Client: This site on a DUF3024 domain-containing protein from the Terrabacteria group mixes acids and arginines with tryptophans and other greasy side chains. How does an antibody Fv satisfy both charges while covering the hydrophobic parts?

The target is MAAVRDLDLARIRAYCAQRLPAQHRGEARVEATVRGRSVTIFDCRPPWQANLTEWSRVPVAQLRFDLVEERWTLYWADRNSRWHLYDDIEPGTVTELLAEIDRDPINIFWG

The starting design is VH: QVKLVESGGGVVQPGRSLRLSCEASGFFIGLYWMHWVRQAPGKGLEWVAVINKFGFNEYYADSVKGRFTISRDNSKNTVFMQMDSLRAEDTAVYYCHRAGDRRRGEPDYWGQGTLVTVSS VL: DIQMTQSPSTLSASVGDRVTITCRASQFDGYNPAWYQQKPGKAPKLLIYKTSYLASGVPSRFSGSGSETHFTLTISSLQPDDVATYYCQENHGWKFTFGQGTKVEIK

Predicted complex (target, then binder):
């Protein structure tokens, strides 16, 4: 069994793609990276000076799959890029957690 | 290159209104938190308001809440601040500010400032 | 409500002196402040971010340190170009807070 189901990952990546209008993808991107049972959403910006060669990636949200409960749990990144449990929503589906990230009721994912 | 240009300052009587504009070039304002920061003559910096990146959520300092409104027009690449019920203590230079994301070490950008004077 | 308190309010020193400005937060909440320099008639300029990281183009005589609720900006050897007002700054979520400023003068 794959650590992250293909359909769940596709949903996360579709959300990331729709977050920004296509004409601005040279100026910012929202991307998802899979590691084990975790998917992390990043705010990505291009180099702003000549000695920088890579896009910077700062964490926004992390979705972690719990094999025992078969549910996704949501985490948020503080200003120091440390992860904290988002306890305003119960563990659930990718779709439910993405809706909560997008709604951002306490302004900690997008502000 | 990134540039911020404020306009709309002037001399007004207490109780009147002004609208400040901050025209941005070299970047799309919808991708950044955009701030207003003011400085009364001879005084320190005071944060006033912000509008969030990717959206239209507005946040205010207590001293201006209910009187000032920040907004953004993405088609004009311009941030506004409507200032109503102006008071003498609102007299200040108003700066438009794009704060860099500290987690990635982005540079800060400030406009030149626009002076608002509220006096009878 | 979190307050940033700077000391001293005014500092007078000789060229070449080591200068230290202190910024204290009223409570711990993972602070990682910035420091700004402002010369008369100019917009503020970022010197230090994330407590100790030097912004691009800032001379190496500037340094920052601290943790939790106590932070310092140090100028290792004061120069005439450093005459300015200095502000510490932090954000808690969307809210920016500035210290009240420290004016640095040459004797």

Consultant: The structures and binding changes here all come from computed predictions of each variant, not from measurements. Numbering runs sequentially along each chain, without an antibody scheme, and residues marked heavy or light belong to the binder.

Client: Round one puts aspartate in place of heavy Asn52, which hydrogen-bonds to target Gly111, and methionine in place of heavy Arg103, which rests against target Val58 and Arg79. Worth it?

Consultant: Probably not; binding is predicted to fall sharply. No reliable pose emerges, so contacts cannot explain why.

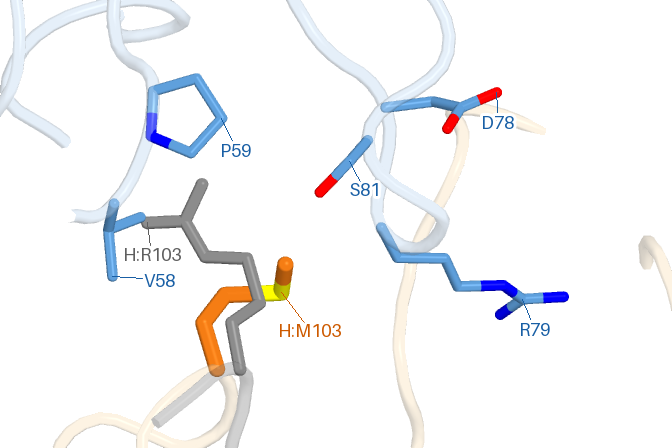
Methionine in place of heavy Arg103 near target Val58 and Arg79, with the old side chain gray, the new one orange and the target blue. Dashes in these pictures mark polar contacts in a single prediction; the text follows the consensus of the predictions, so the two can differ.

Client: Evaluate lysine in place of that same heavy Arg103, tyrosine in place of heavy Phe27 and valine in place of light Gly30. The phenylalanine grazes target Glu27, and the glycine target Arg79 and Asn80. Better, worse or equivalent?

Consultant: A much worse predicted binder. The pose moves, and neither lysine nor valine holds a contact. Both rounds remove heavy Arg103, hinting that its broad guanidinium group matters, though neither isolates it.

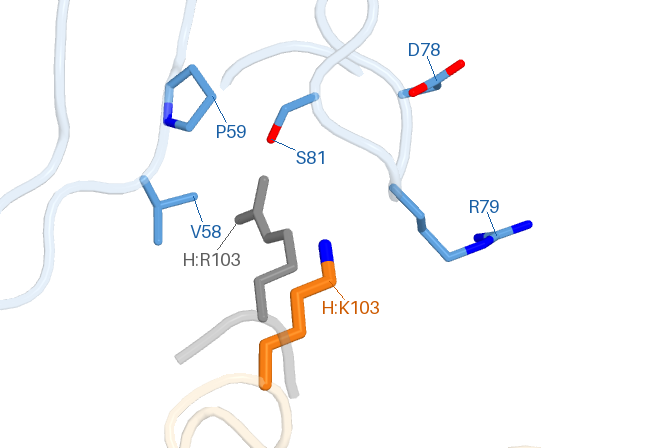
Lysine in place of heavy Arg103, near target Val58 and Arg79.

Client: Heavy Tyr59 lies against target Asn107 and hydrogen-bonds to it. What is the impact of lysine in place of both heavy Tyr59 and Phe27, with tryptophan in place of light His92, which brushes target Arg79?

Consultant: Predicted binding strength decreases greatly. The tryptophan settles against target Arg79, but heavy Lys59 hardly reaches target Asn107. A flexible chain may be a poor substitute for the ring.

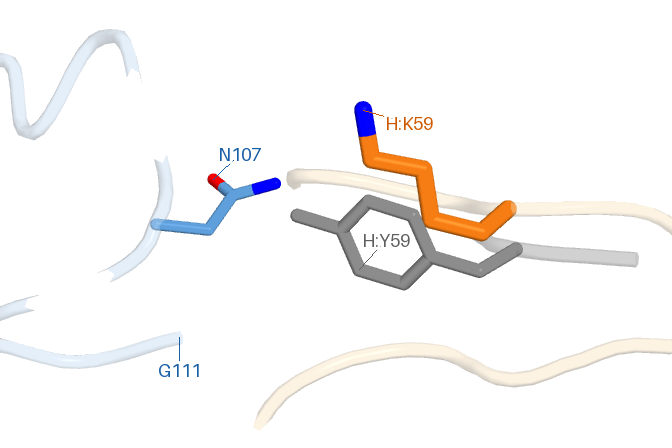
Lysine in place of heavy Tyr59, near target Asn107 and Gly111.

Client: Next come tyrosine in place of heavy Leu31, methionine in place of heavy Asn52 and tryptophan in place of heavy Arg104. The leucine touches target Glu27 and Ala28; the arginine forms a salt bridge with target Asp43 and a hydrogen bond with Ser56. Good idea or bad?

Consultant: Bad idea; modelled binding drops steeply, leaving no dependable pose. Tryptophan cannot replace that charge pairing, but any of the three mutations could be responsible.

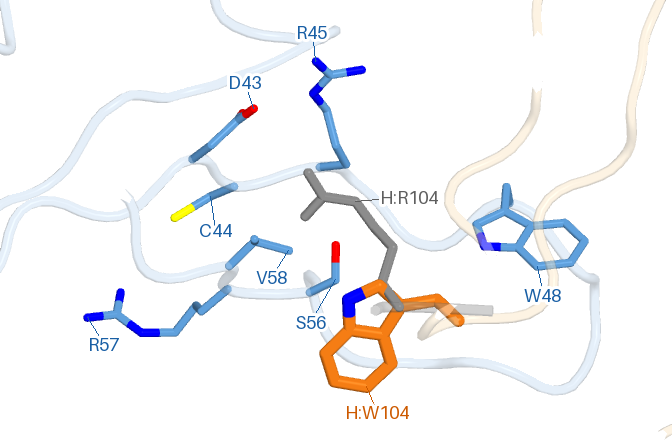
Tryptophan in place of heavy Arg104, near target Asp43, Arg45 and Ser56.

Client: Heavy Tyr32 skims target Arg45, and the backbone of light Asn91 hydrogen-bonds to target Arg79. Does serine in place of heavy Tyr32, with tyrosine in place of light Asn91, reduce affinity?

Consultant: Yes, predicted affinity decreases greatly. The serine still skims target Arg45, but the new tyrosine finds no stable partner. The binder shifts, perhaps to accommodate that ring, and loses contacts with target Glu27.

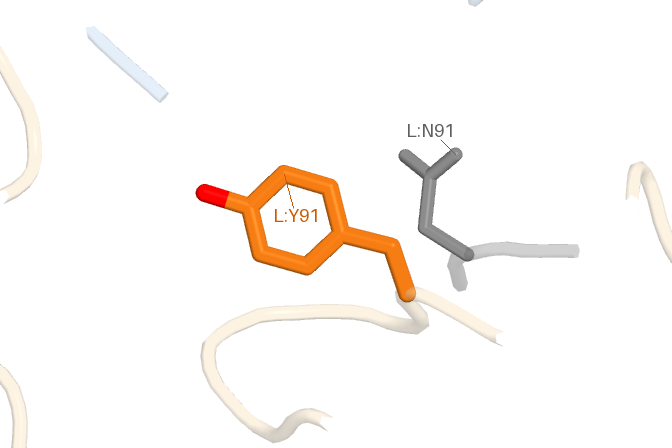
Tyrosine in place of light Asn91, with no target residue close enough to draw.

Client: Consider lysine in place of heavy Leu31, against target Glu27 and Ala28, and leucine in place of light Ser56, which grazes target Gln49. Worth it?

Consultant: Probably not; a large loss of binding is predicted, with no trustworthy pose to inspect. Despite the nearby glutamate, heavy position 31 may need hydrophobic packing more than a positive charge.

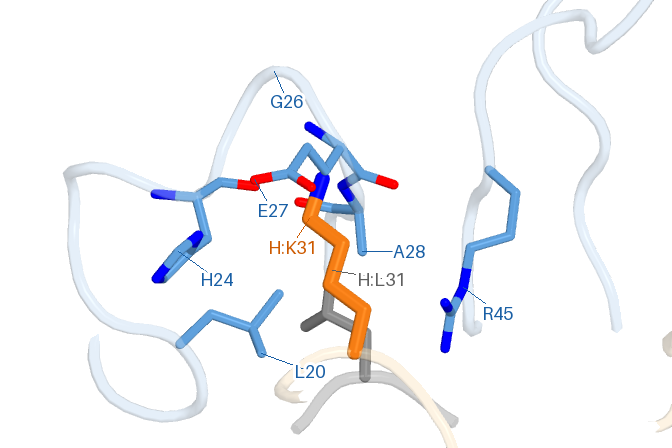
Lysine in place of heavy Leu31, laid onto the earlier design's pose near target Glu27 and Ala28.

Client: Evaluate tyrosine in place of heavy Phe54, which sits against target Arg19, Leu20 and Trp110, and glutamate in place of light Asn32, which hydrogen-bonds to target Asn80.

Consultant: A better predicted binder, and both mutations enter the running best. Heavy Tyr54 still contacts target Leu20 and Trp110 and adds hydrogen bonds to target Asp43 and Arg45. Heavy Tyr32 now bonds to that arginine too, while light Glu32 makes only glancing contact. A hydroxyl can both donate and accept hydrogen bonds, which suits neighbouring opposite charges and plausibly explains the gain, though the mutations are not separated.

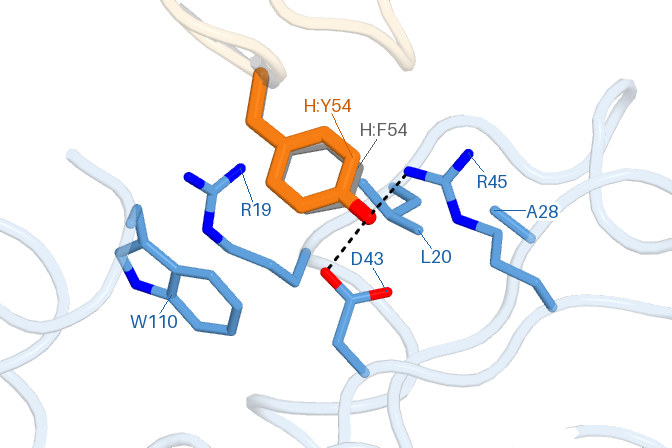
Tyrosine in place of heavy Phe54, near target Asp43, Arg45 and Trp110.

Client: Identify the impact of tyrosine in place of heavy Phe28, asparagine in place of heavy Trp33 and glutamate in place of heavy Gly105. The old rings lean on target His24 and Gly111 respectively, and the glycine brushes target Trp48.

Consultant: Predicted binding strength increases, and all three join the running best. Heavy Tyr28 stays on target His24, heavy Glu105 only brushes target Trp48, and heavy Asn33 hydrogen-bonds to the backbone of target Trp110. Heavy Asn52 lets go of target Gly111, while heavy Asn57 reaches the backbone of target Asp102. The smaller side chain at heavy position 33 may let the neighbouring loop reseat, but the credit belongs to the set.

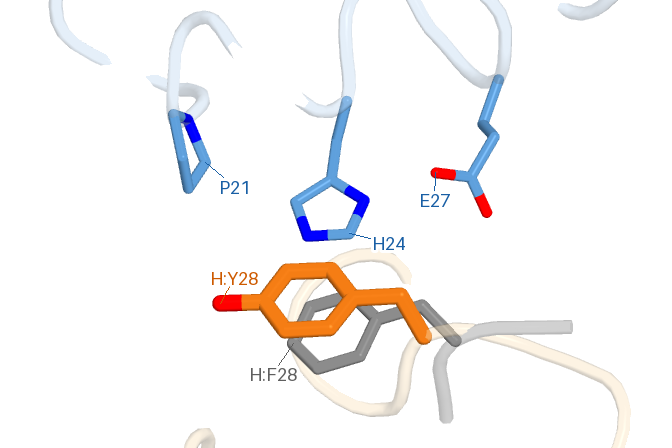
Tyrosine in place of heavy Phe28, near target Pro21, His24 and Glu27.

Client: Now glutamate in place of heavy Tyr54 and lysine in place of heavy Arg104, both partners of target Asp43, plus phenylalanine in place of light Tyr31, which grazes target Arg79. Good idea or bad?

Consultant: Bad idea; computed binding drops far below the running best. Heavy Glu54 pairs with target Arg19 but gives up the ring's other contacts. Heavy Lys104 keeps the salt bridge without arginine's additional hydrogen bonds, and light Phe31 rests on target Arg79. Charge pairing alone seems insufficient.

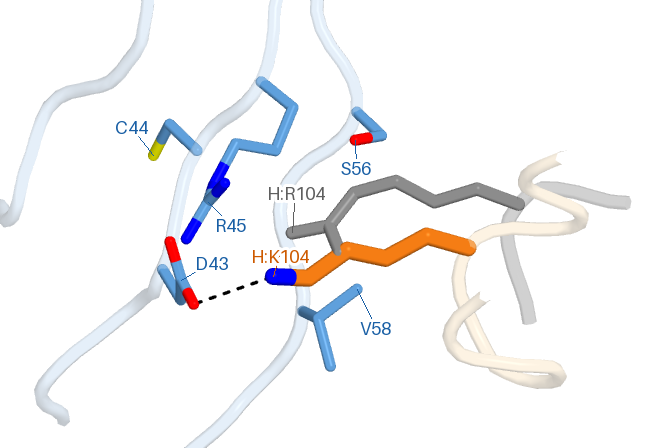
Lysine in place of heavy Arg104, near target Asp43, Ser56 and Val58.

Client: Take methionine in place of heavy Tyr28, tryptophan in place of heavy Tyr32 and valine in place of heavy Asn33, which contact target His24, Arg45 and Trp110 respectively. Does that reduce affinity?

Consultant: Yes, expected affinity decreases sharply. Methionine stays on target His24, but tryptophan scarcely meets target Arg45, and valine lies against target Gly111. The two lost hydrogen bonds are a likely cause.

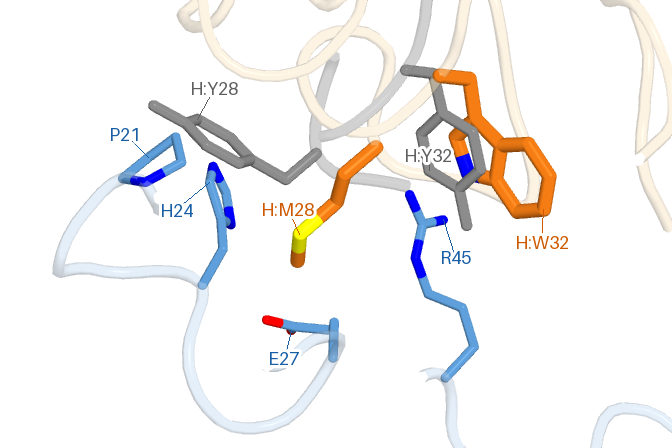
Methionine in place of heavy Tyr28 and tryptophan in place of heavy Tyr32, near target His24 and Arg45.

Client: What about proline in place of heavy Tyr54 and lysine in place of both heavy Arg103 and Arg104? Between them, the old residues cover target Asp43, Val58 and Trp110. Worth it?

Consultant: Probably not; binding is predicted to fall a long way, and the pose is too uncertain to read. Chemically, proline removes the aromatic ring and constrains the loop, while lysine offers fewer hydrogen bonds than arginine.

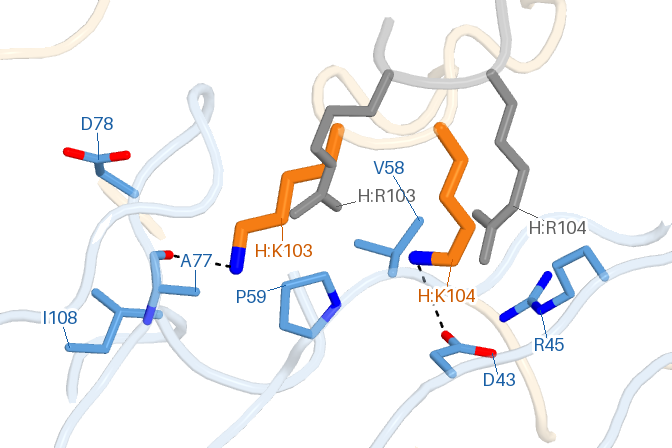
Lysine in place of heavy Arg103 and Arg104, near target Asp43, Arg45 and Val58.

Client: Evaluate aspartate in place of heavy Tyr59, asparagine in place of heavy Arg104 and arginine in place of light Tyr31. In that order, the old residues hydrogen-bond to the backbone of target Asp104, pair with target Asp43 and graze target Arg79.

Consultant: A worse predicted binder. Heavy Asp59 only skims target Asn107, and heavy Asn104 retains just a backbone hydrogen bond to target Trp48. Light Arg31 lies against target Arg79, bringing like charges together. New contacts elsewhere, including heavy Arg103 with target Pro59, apparently do not compensate.

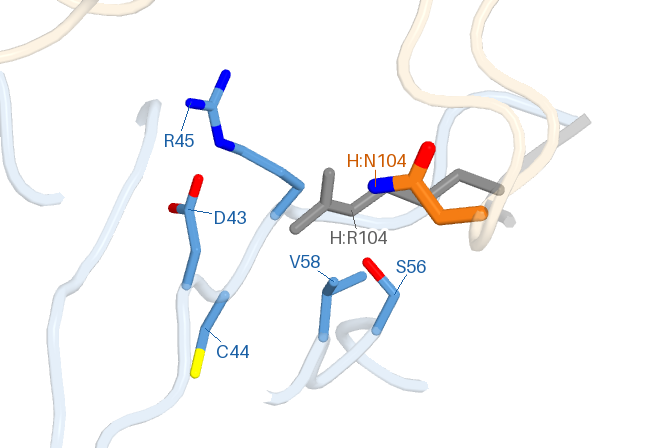
Asparagine in place of heavy Arg104, near target Asp43 and Ser56.

Client: Identify the impact of glycine in place of heavy Tyr32, which hydrogen-bonds to target Arg45, and glutamine in place of heavy Asp101, which brushes target Val58.

Consultant: Modelled binding strength decreases greatly. The glutamine reaches target Gly111, but the glycine holds no contact, and heavy Arg98 now sits near target Arg45. Trading a tyrosine partner for a nearby positive charge probably suits that arginine poorly.

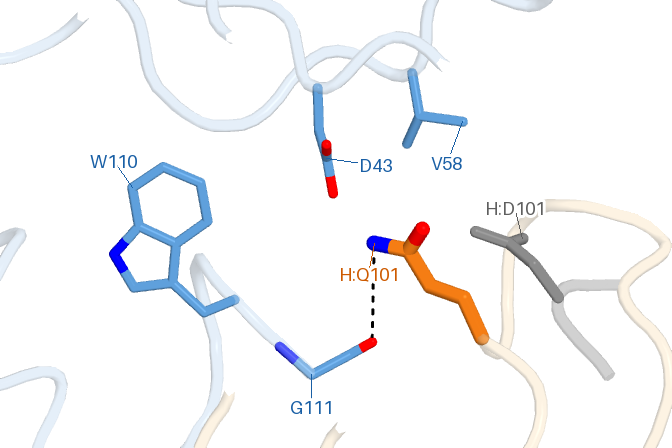
Glutamine in place of heavy Asp101, near target Val58 and Gly111.

Client: Consider serine in place of heavy Tyr32, leucine in place of heavy Tyr54 and lysine in place of heavy Tyr59. The first two tyrosines bond to target Arg45, and the third covers target Asn107. Good idea or bad?

Consultant: Bad idea; predicted binding drops steeply. Leucine keeps only target Trp110, while serine and lysine make faint contact. These positions seem to benefit from tyrosine's combination of a flat surface and a hydroxyl.

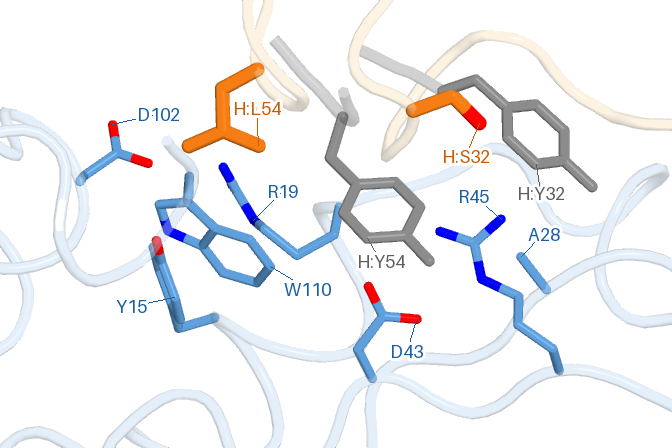
Leucine in place of heavy Tyr54 and serine in place of heavy Tyr32, near target Asp43, Arg45 and Trp110.

Client: Heavy Leu31 nestles against target Leu20, Glu27 and Ala28, and light Gly93 skims target Ile106 and Asn107. Does glutamine in place of heavy Leu31, with valine in place of light Gly93, reduce affinity?

Consultant: Yes, computed affinity decreases greatly, with no credible pose to explain it. Tyrosine, lysine and glutamine at heavy position 31 all accompany this result, suggesting a preference for a compact hydrophobic residue, though each comes with other mutations.

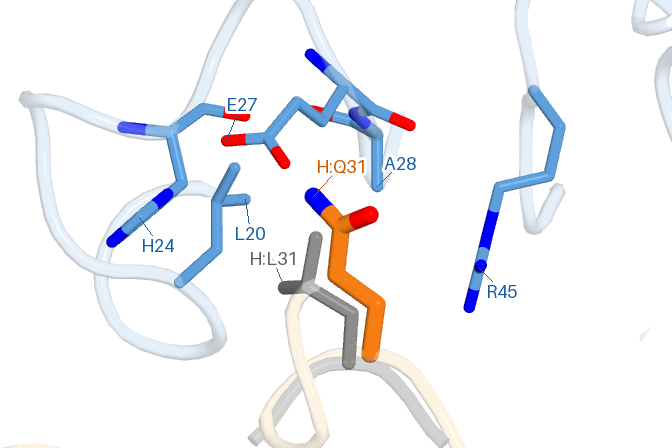
Glutamine in place of heavy Leu31, laid onto the earlier design's pose near target Leu20, Glu27 and Ala28.

Client: How about leucine in place of heavy Tyr28, tyrosine in place of heavy Lys53 and lysine in place of heavy Pro107? The old residues respectively touch target His24, form a salt bridge with target Asp43 and rest on target Trp48. Worth it?

Consultant: Probably not; binding is predicted to fall sharply. The pose changes, heavy Leu28 and Lys107 lack lasting contacts, and heavy Tyr53 meets target Leu20 instead. A new salt bridge between heavy Glu106 and target Arg79 seems unable to offset the lost charge pair and packing.

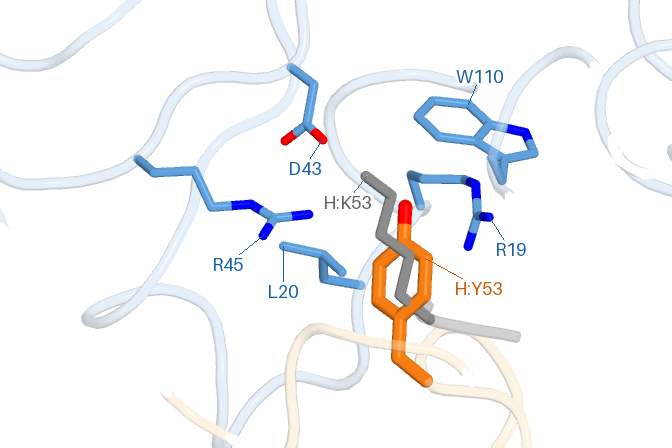
Tyrosine in place of heavy Lys53, near target Leu20, Asp43 and Trp110.

Client: Which design is best overall?

Consultant: The one from round eight, carrying heavy Tyr28, Asn33, Tyr54 and Glu105 with light Glu32. It is predicted to bind far better than the start, through a confidently modelled interface.

Its sequence is VH: QVKLVESGGGVVQPGRSLRLSCEASGFYIGLYNMHWVRQAPGKGLEWVAVINKYGFNEYYADSVKGRFTISRDNSKNTVFMQMDSLRAEDTAVYYCHRAGDRRREEPDYWGQGTLVTVSS VL: DIQMTQSPSTLSASVGDRVTITCRASQFDGYEPAWYQQKPGKAPKLLIYKTSYLASGVPSRFSGSGSETHFTLTISSLQPDDVATYYCQENHGWKFTFGQGTKVEIK

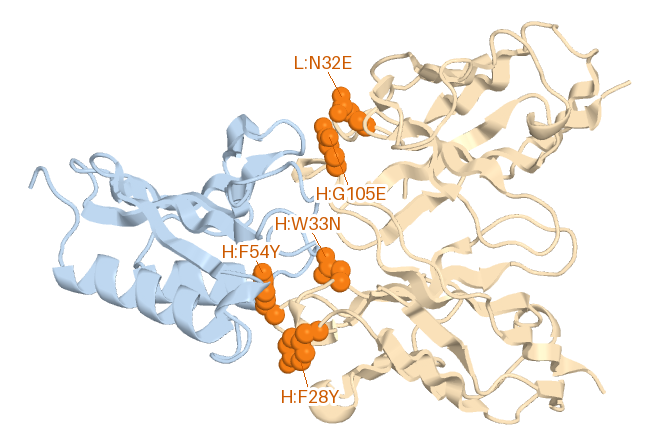
The whole final complex, with the target pale blue, the binder pale orange and side chains that differ from the start as orange spheres.

Client: So what does this target want from a binder?

Consultant: The predictions favor a heavy-chain grip on target Asp43 and Arg45. Heavy Lys53 and Arg104 supply positive charge for the aspartate, heavy Tyr32 engages the arginine, and heavy Tyr54 bonds to both while covering target Leu20 and Trp110.

Around that core, they favor compact, hydrophobic heavy Leu31, small polar heavy Asn33 and Asn57 for the target's backbone, and rings at heavy positions 28 and 59. Heavy Arg103 covers target Val58, heavy Glu106 and Pro107 meet target Trp48, and light Trp94 holds target Ile106.

Because the mutations come in groups, each preference is an inference. Still, the predictions argue against removing the interface tyrosines, making heavy position 31 polar or bulky, or treating lysine as interchangeable with arginine at heavy positions 103 and 104.